Fitting a nanobody to a Megamonas tetratricopeptide repeat protein

This site poses a problem of mixed chemistry. On the target, a tetratricopeptide repeat-containing protein from Megamonas, helices and an adjoining loop place leucine, methionine and isoleucine among lysines and small polar residues. A binder has to cover the greasy side chains without leaving their polar neighbors cut off from water or a partner.

Target sequence: MFSFLKNLFGTNNNENSDNENIKKTIDTESLEKEFIQLKEQLSTSNDNNIIEILNKLGEVCTNLNKIDDAISYYEQSLKKQPTLGKASTDLLKLYNIKRKEASLAKDDNLIQFYLEKIDNLMKLNKETMKKSITY

Starting nanobody, 121 residues: QVQLVESGGGMVQPGGSLRLSCAASGFTHSDSFMHWVRRAPGKGPEWVSTISNSHDYISYADSVEGRFTISRDNAKNTLYLQMNSLKPEDTALYYCAKIDYTGGESKKIYWGQGTQVTVSS

The predicted pose of the binder on its target:
């Protein structure tokens, strides 16, 4: 499922190839510039643009391997506007990444924490769909 | 433009099976959540199931879980609903749907015309 993401996130600072290291450094610099620009936009945006900015911040943080920050931005987005789209799908993937990490670490409390997050997201998605079709 | 066309409905006896299809066009895979919704006689719309383009999100209403299976074939741009162990309360007009969220409180729902499923002896 996440093999493409592993190639982007699992090797950012540990690649031994000079060409791959240069390529990742350039990609990271571009993403960091985008992150800074999005943060500035978020501080000045009106309500109509906030959702899009939060979703893009989630995406940029995911690509920068800042998983906790990505989760926070997607959670903020879905709190403001529950949707059945990329934000919901990406957040589910990120929760599963954290749950798998907790499993490898044998951290039972953290496993249960992210299982509850996943369950709550699934419940939110069902309620969101029910509300979407009644209007 | 988004176009959705459902097919595969019909009359079956309780305990029977049907497979619904939805031919979809007019959007990119990034807009790719698809849904089944049904409208029973005298009732409002009821969400049935949801699938993402990548198949990593699949969800069912409690009333159909274990009996219905959603799937999609991205090469054919076709959404499916395999319905097993059908009950009279599954009688409804079944729609595939796509929901676009435009920010704020706005949303846009695209429906097909629906396909009728009737479960009776």
């Amino acid at each position: 499922m996440f093999s493409f993401l592993k190639n982007l996130f699992g090797t950012n600072n540990n690649e031994n190839s000079d060409n791959e290291n240069i390529k990742k450094t350039i990609d990271t610099e571009s993403l960091e510039k985008e992150f800074i620009q999005l943060k500035e936009q978020l501080s000045t945006s009106n309500d109509n643009n906030i959702i899009e900015i939060l979703n893009k911040l989630g995406e940029v943080c995911t690509n920068l391997n800042k998983i906790d920050d990505a989760i926070s931005y997607y959670e903020q987005s879905l709190k403001k506007q529950p949707t059945l789209g990329k934000a919901s799908t990406d957040l589910l993937k990120l929760y599963n990444i954290k749950r798998k990490e907790a499993s490898l670490a044998k951290d039972d409390n953290l496993i249960q924490f992210y299982l509850e997050k996943i369950d709550n997201l699934m419940k939110l998605n069902k309620e969101t769909m029910k509300k979407s079709i009644t209007y | 433009q988004v176009q959705l066309v459902e097919s595969g409905g019909g009359m079956v006896q309780p305990g029977g099976s049907l497979r619904l299809s939805c031919a979809a066009s007019g959007f990119t895979h990034s807009d790719s959540f698809m849904h089944w919704v049904r409208r029973a006689p005298g009732k409002g719309p009821e969400w049935v199931s949801t699938i993402s383009n990548s198949h990593d999100y699949i969800s069912y209403a409690d009333s159909v879980e274990g009996r219905f299976t959603i799937s999609r074939d991205n090469a054919k741009n076709t959404l499916y609903l395999q319905m097993n162990s059908l009950k009279p309360e599954d009688t409804a007009l079944y729609y595939c749907a796509k929901i676009d969220y435009t920010g704020g409180e706005s949303k846009k729902i695209y429906w097909g015309q629906g396909t009728q499923v009737t479960v009776s002896s």

All structures and binding effects here are computed predictions, with no experiment behind them. Numbering runs sequentially along each chain and follows no antibody scheme. Mutations are always in the binder, and each design is made from and compared with the best design so far, initially the starting nanobody.

Problem: What does H35M/I109Y do to the predicted strength of the complex?

Solution: It weakens it. Beforehand, H35 in CDR1 rests against target M129, while I109 in CDR3 grazes target S132 and I133. The variant cannot be placed reliably on the target, so its contacts are unknown, and neither mutation can be blamed alone. Both are dropped.

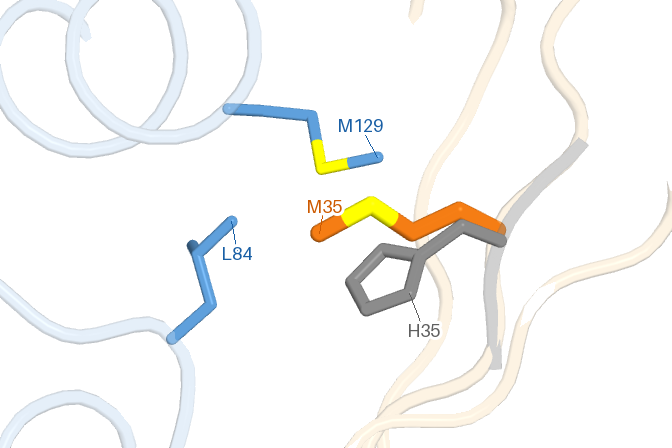
H35M, laid onto the earlier pose near target L84 and M129, with the old side chain gray, the new one orange and target residues blue. Throughout, dashed lines are the polar contacts of just the one model drawn; a bond that most other predictions lack is treated as absent in the text.

Problem: Is the F33I variant predicted to retain less affinity than the best design so far?

Solution: Yes, it retains less. F33 in CDR1 covers target L84, G85 and T89, where the loop meets a helix. With isoleucine, no dependable binding arrangement emerges. A smaller, branched side chain probably cannot replace the broad face of the ring, and phenylalanine stays.

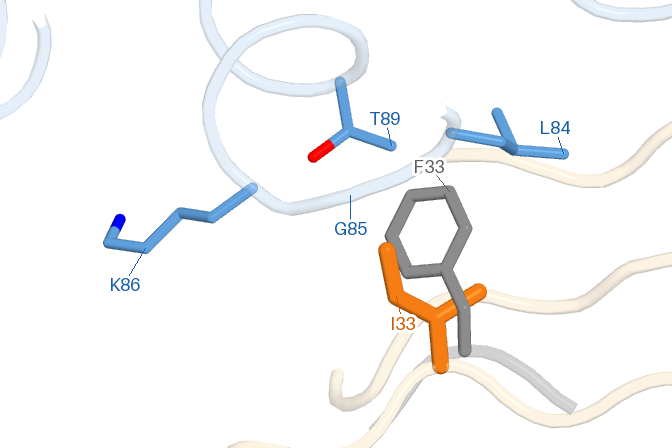
F33I beside target L84, G85, K86 and T89.

Problem: Does S52E leave the binder's predicted affinity intact?

Solution: No, affinity drops. S52 in CDR2 only brushes target T89, and the variant's position on the target is uncertain. A longer, charged side chain may be hard to accommodate here. Serine is retained.

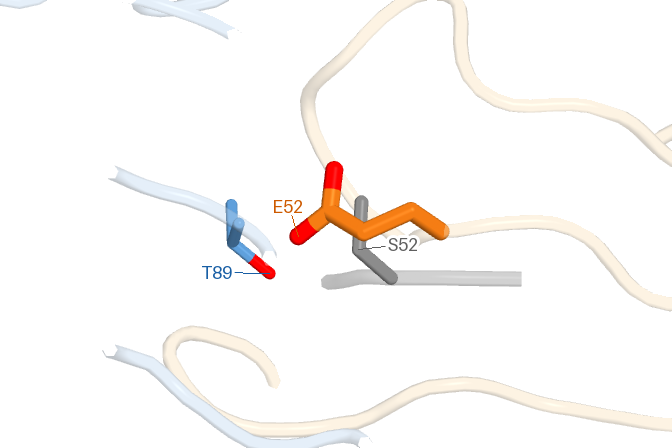
S52E near target T89.

Problem: Is the I109S variant expected to gain or lose affinity for the target?

Solution: It loses affinity and is set aside. Binder I109 makes only glancing contact with target S132 and I133, yet the serine variant has no trustworthy pose. Such light contact hardly explains the loss, although isoleucine might also support the shape of CDR3.

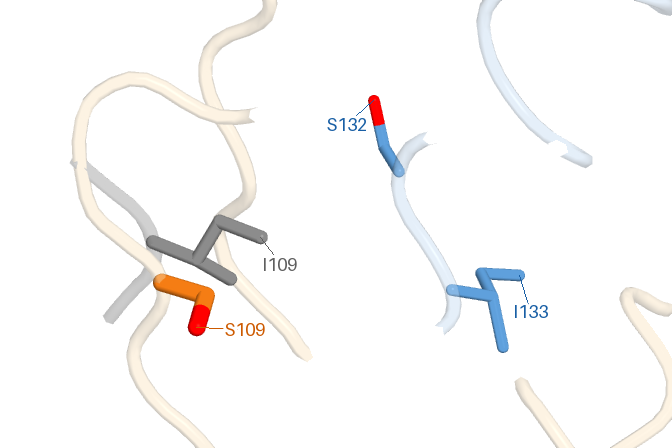
I109S near target S132 and I133.

Problem: How does S54E/I99M fare in the predictions against the best design so far?

Solution: It fares worse. S54 in CDR2 lies just within reach of target K93, and I99 in CDR3 presses on target M129. Glutamate could in principle pair with the lysine, but the modelled complex is too uncertain to show this. The two effects cannot be separated, and neither mutation is kept.

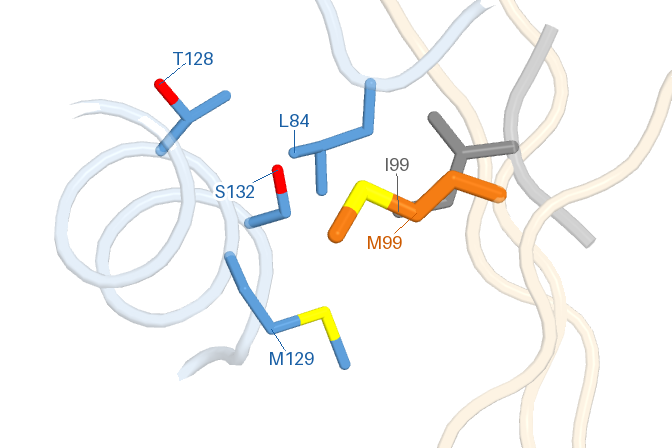
I99M among target L84, T128, M129 and S132.

Problem: What does Y57T/E105L do to the computed strength of the complex?

Solution: It weakens it. Y57 in CDR2 lies across target L92, M122 and N125, whereas E105 in CDR3 skims target Q81. No reliable contacts can be assigned afterward. Losing the large ring is a plausible cause, though the leucine may contribute. The pair is discarded.

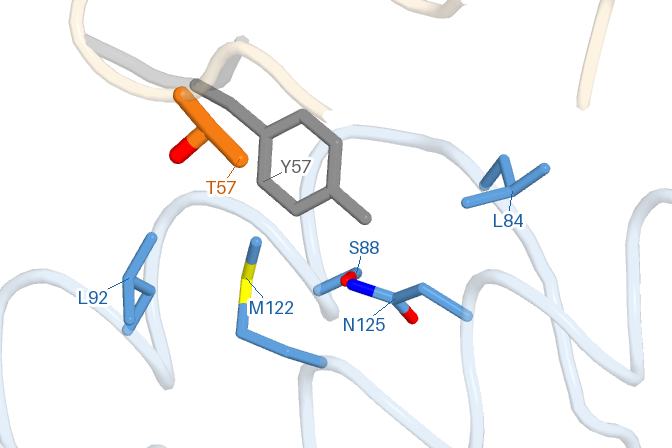
Y57T, overlaid on the earlier pose, with target L84, S88, L92, M122 and N125.

Problem: Does the Y57K/I109K variant retain less predicted affinity than the best design so far?

Solution: Yes, it retains less. Lysines replace the tyrosine on target L92, M122 and N125 and the isoleucine near target S132 and I133, leaving the binding geometry unresolved. Charge beside these partly greasy surfaces may be costly at either position. Neither lysine goes forward.

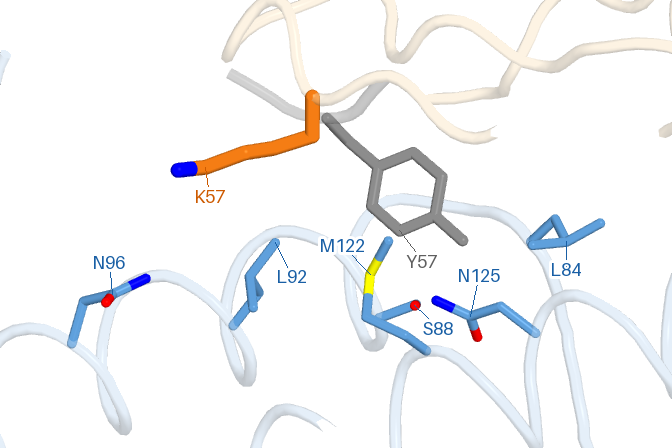
Y57K, overlaid on the earlier pose, near target L92, N96, M122 and N125.

Problem: Does K107D leave the binder's computed affinity intact?

Solution: Yes, affinity is about the same. K107 in CDR3 leans on target S132, and the aspartate hydrogen-bonds to that serine instead. Meanwhile, binder Y101 loses its own hydrogen bond to the same residue, so gain and loss may cancel. With no clear advantage to the change, lysine stays.

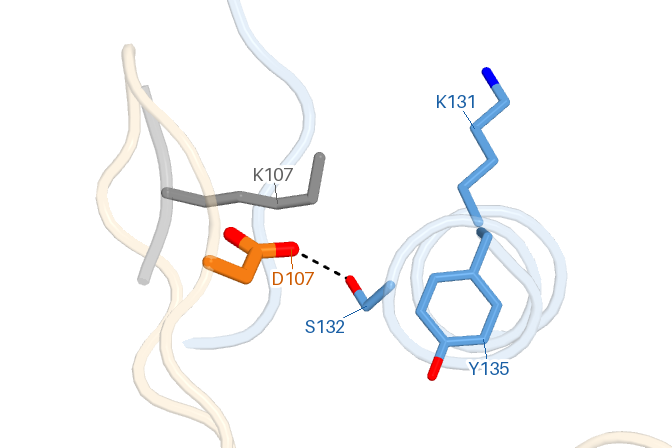
K107D beside target K131, S132 and Y135.

Problem: Does the I99L variant gain or lose predicted affinity?

Solution: It loses affinity. Binder I99 sits against target M129, while the leucine variant yields no convincing complex. The two side chains are equal in size and similarly greasy, which suggests that the position of the branch matters, either for this contact or for the loop itself. Isoleucine remains.

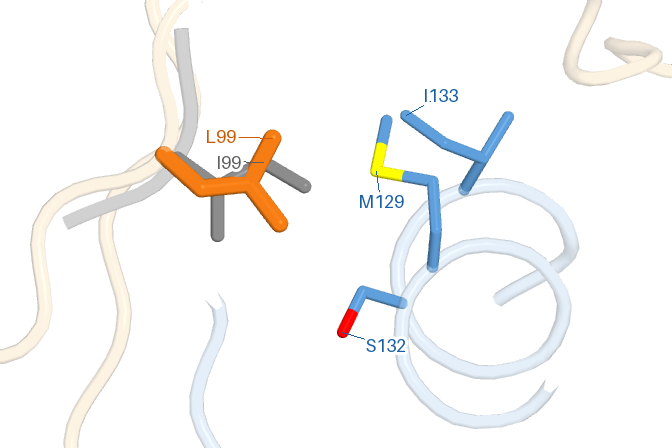
I99L near target M129, S132 and I133.

Problem: Briefly, how is S32Y/G103D expected to fare compared with the best design so far?

Solution: It fares worse and is dropped. S32 in CDR1 has no lasting contact with the target, and G103 in CDR3 scarcely reaches target Q81. The variant's placement is doubtful, and the contacts do not explain the result. Either larger side chain might disturb its own loop.

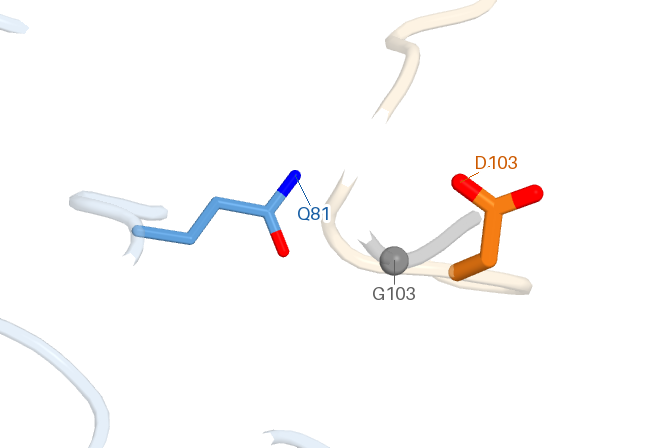
G103D, superimposed on the earlier pose, near target Q81.

Problem: What does Y57W/Y101S do to the modelled strength of the complex?

Solution: It weakens it. Binder Y57 covers target L92, M122 and N125, while Y101 in CDR3 lies on target T83 and L84 and hydrogen-bonds to target S132. The new contacts cannot be read with confidence. Tryptophan may fit poorly, serine may leave a gap, or both, and the tyrosines stay.

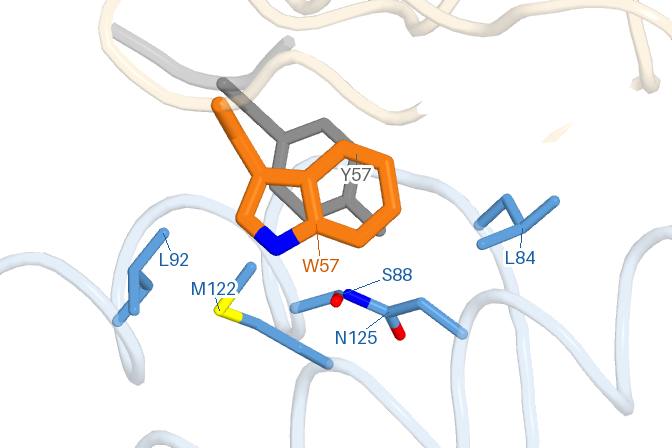
Y57W among target L84, S88, L92, M122 and N125.

Problem: Is the E105G variant expected to retain less affinity than the best design so far?

Solution: No, it holds more, and E105G is carried forward. Binder position 105 only grazes target Q81, before and after. Elsewhere, binder T50 comes to rest on target L84, and binder G104 loses its backbone hydrogen bond to target Q81. The benefit seems indirect: glycine may let CDR3 settle differently, or remove an unhelpful charge.

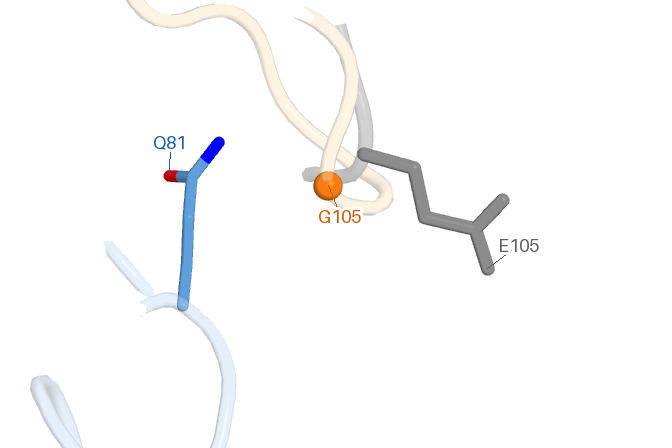
E105G near target Q81.

Problem: Does N53D/H55G leave the binder's predicted affinity unchanged?

Solution: No, affinity actually increases, and both mutations join E105G. In CDR2, position 53 has no persistent target contact before or after, while position 55 goes from none to a light touch on target N7. Binder W47 gains contact with target I133 and binder E65 forms a salt bridge with target K126, although binder I99 leaves target M129. A small resettling of the interface may be responsible, but neither mutation can take the credit alone.

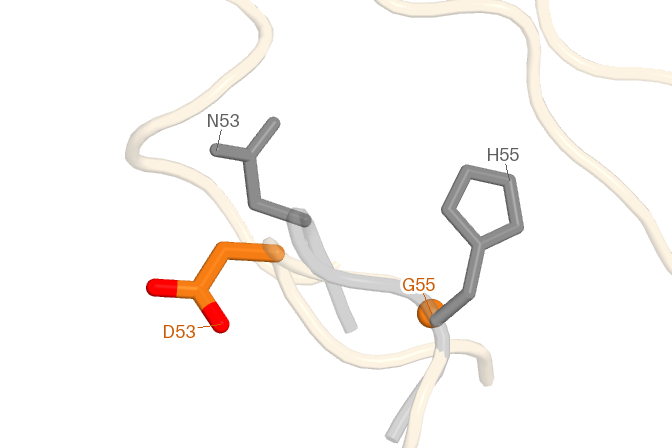
N53D and H55G, with no target residue close enough to be drawn.

Problem: Is the F33N/D56L variant predicted to gain or lose affinity?

Solution: It loses a great deal. Binder F33 covers target L84, G85 and T89, and D56 in CDR2 has a salt bridge to target K93 and a backbone hydrogen bond to target N7. The variant has no credible pose. Removing the ring, the charge or both could account for this, and neither mutation is kept.

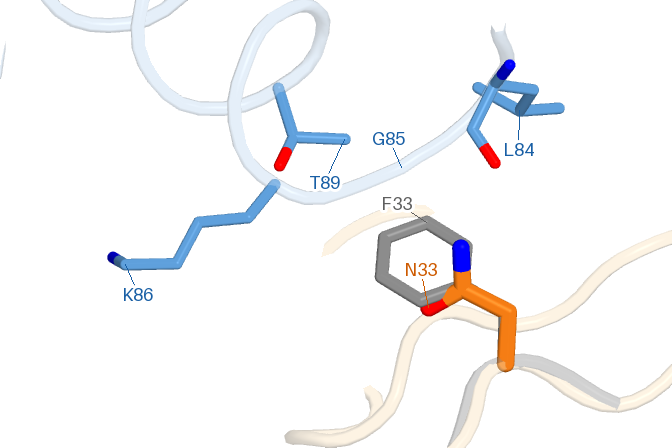
F33N, laid onto the earlier pose, beside target L84, G85, K86 and T89.

Problem: In short, how does F33L/S106T fare in the predictions against the best design so far?

Solution: It fares far worse and is discarded. Leucine keeps the ring's contact with target L84 but not with G85 or T89, and CDR3 position 106 loses its faint touch on target Q81. The binder shifts: its T50 and Y57 leave target L84, its W47 reaches target K130, and its D53 meets target T89 and takes over from D56 the salt bridge to target K93. Loss of the ring is the likelier cause, though it is not isolated here.

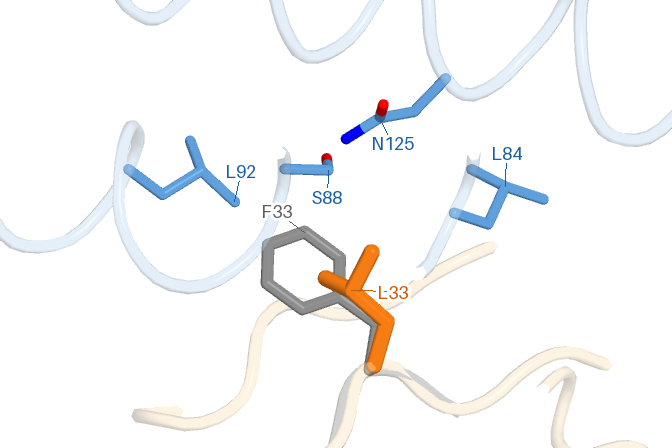
F33L, with the old binder laid onto the new pose, near target L84, S88, L92 and N125.

Problem: What does F33W/I58T do to the predicted strength of the complex?

Solution: It strengthens it, and both mutations are carried forward. Tryptophan keeps the contacts with target L84, G85 and T89 and extends to target S88, L92 and N125. It also hydrogen-bonds to target T89 and the backbone of target G85. A wider ring bearing an NH donor seems well suited to this partly polar surface. In CDR2, position 58 merely trades a slight contact with target F4 for one with target M122.

Elsewhere, binder H35 gains contact with target L84 as binder T50 loses it, and binder W47 exchanges target I133 for K130. Binder D53 gains a hydrogen bond to target T89, while binder D56 loses its salt bridge to target K93.

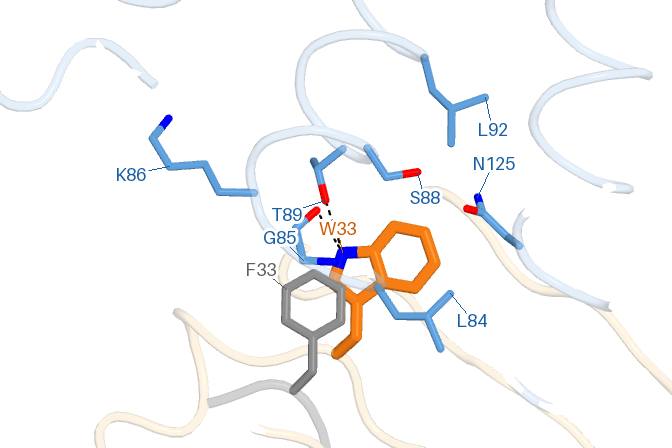
F33W among target L84, G85, S88, T89, L92 and N125.

Problem: Does the S54Y/Y57F variant retain less computed affinity than the best design so far?

Solution: No, it retains about the same. Binder position 54 has no stable target contact in either form. Binder Y57 rests on target L92, whereas phenylalanine also reaches target T89 and K93, and binder D56 regains its salt bridge to that lysine. The added contacts bring no clear benefit, so the pair is not adopted.

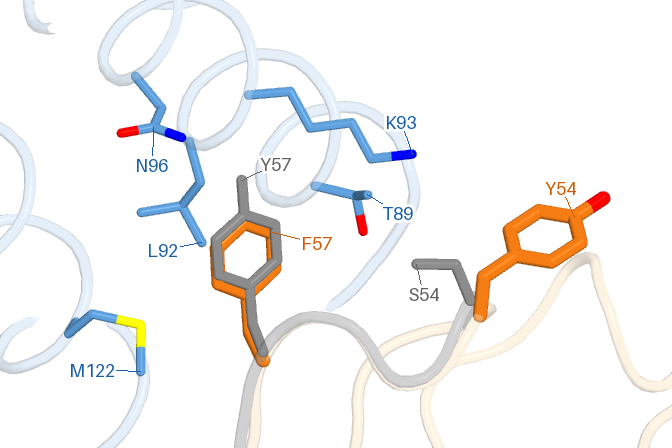
Y57F and S54Y with target T89, L92, K93, N96 and M122.

Problem: Does W33F leave the binder's predicted affinity intact?

Solution: No, affinity drops sharply, and tryptophan stays. Phenylalanine touches only target L84 and T89, giving up the contacts with target G85, S88, L92 and N125 along with tryptophan's hydrogen bonds. The bond from binder D53 to target T89 also disappears. Because binder T58 is still present, this design isolates position 33 and points to tryptophan as the source of the gain from F33W/I58T.

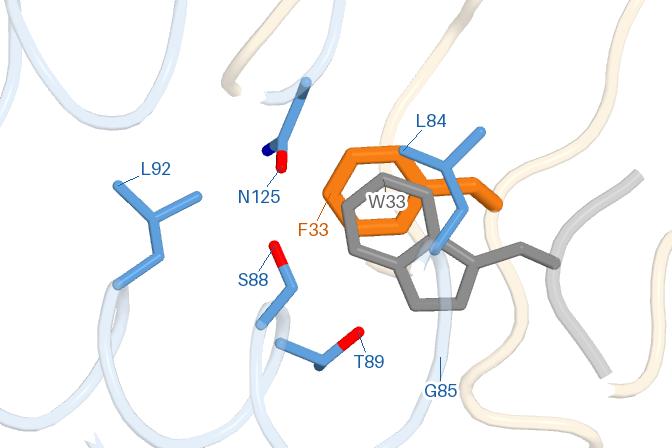
W33F among target L84, G85, S88, T89, L92 and N125.

The best design overall carries F33W/N53D/H55G/I58T/E105G. It is predicted to bind far better than the starting nanobody, and its modelled interface is of moderate confidence.

Final sequence: QVQLVESGGGMVQPGGSLRLSCAASGFTHSDSWMHWVRRAPGKGPEWVSTISDSGDYTSYADSVEGRFTISRDNAKNTLYLQMNSLKPEDTALYYCAKIDYTGGGSKKIYWGQGTQVTVSS

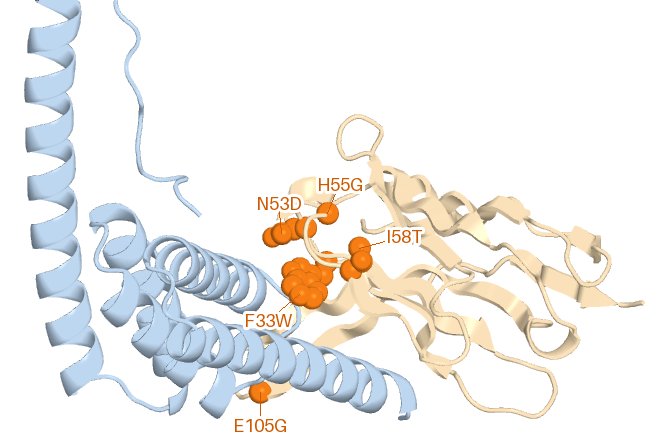
The whole final complex, with the target pale blue, the binder pale orange and the side chains that differ from the start as orange spheres.

Against this target, the predictions most clearly favor tryptophan at binder position 33, where it spans the surface from target L84 to L92 and N125 and supplies hydrogen bonds. Aromatic residues accompany it: binder Y101 lies on target T83 and L84, bonding to the latter's backbone, and binder Y57 lies on target L92, where phenylalanine also appears tolerated. Target M129 is covered by binder H35, W47 and I99, with isoleucine preferred to leucine at 99. The framework takes part too, as binder V37, P45 and W111 offer nonpolar surface to target I133.

Around this core, the predictions favor glycine at binder position 105 and, as a pair, G55 with D53, whose aspartate ends up hydrogen-bonded to target T89. Beside target S132, binder position 107 accepts lysine or aspartate, while 109 does better with isoleucine than serine. The predictions argue against smaller side chains at 33 and glutamate at 52 and, less certainly because those mutations come in pairs, against removing the rings at 57 and 101.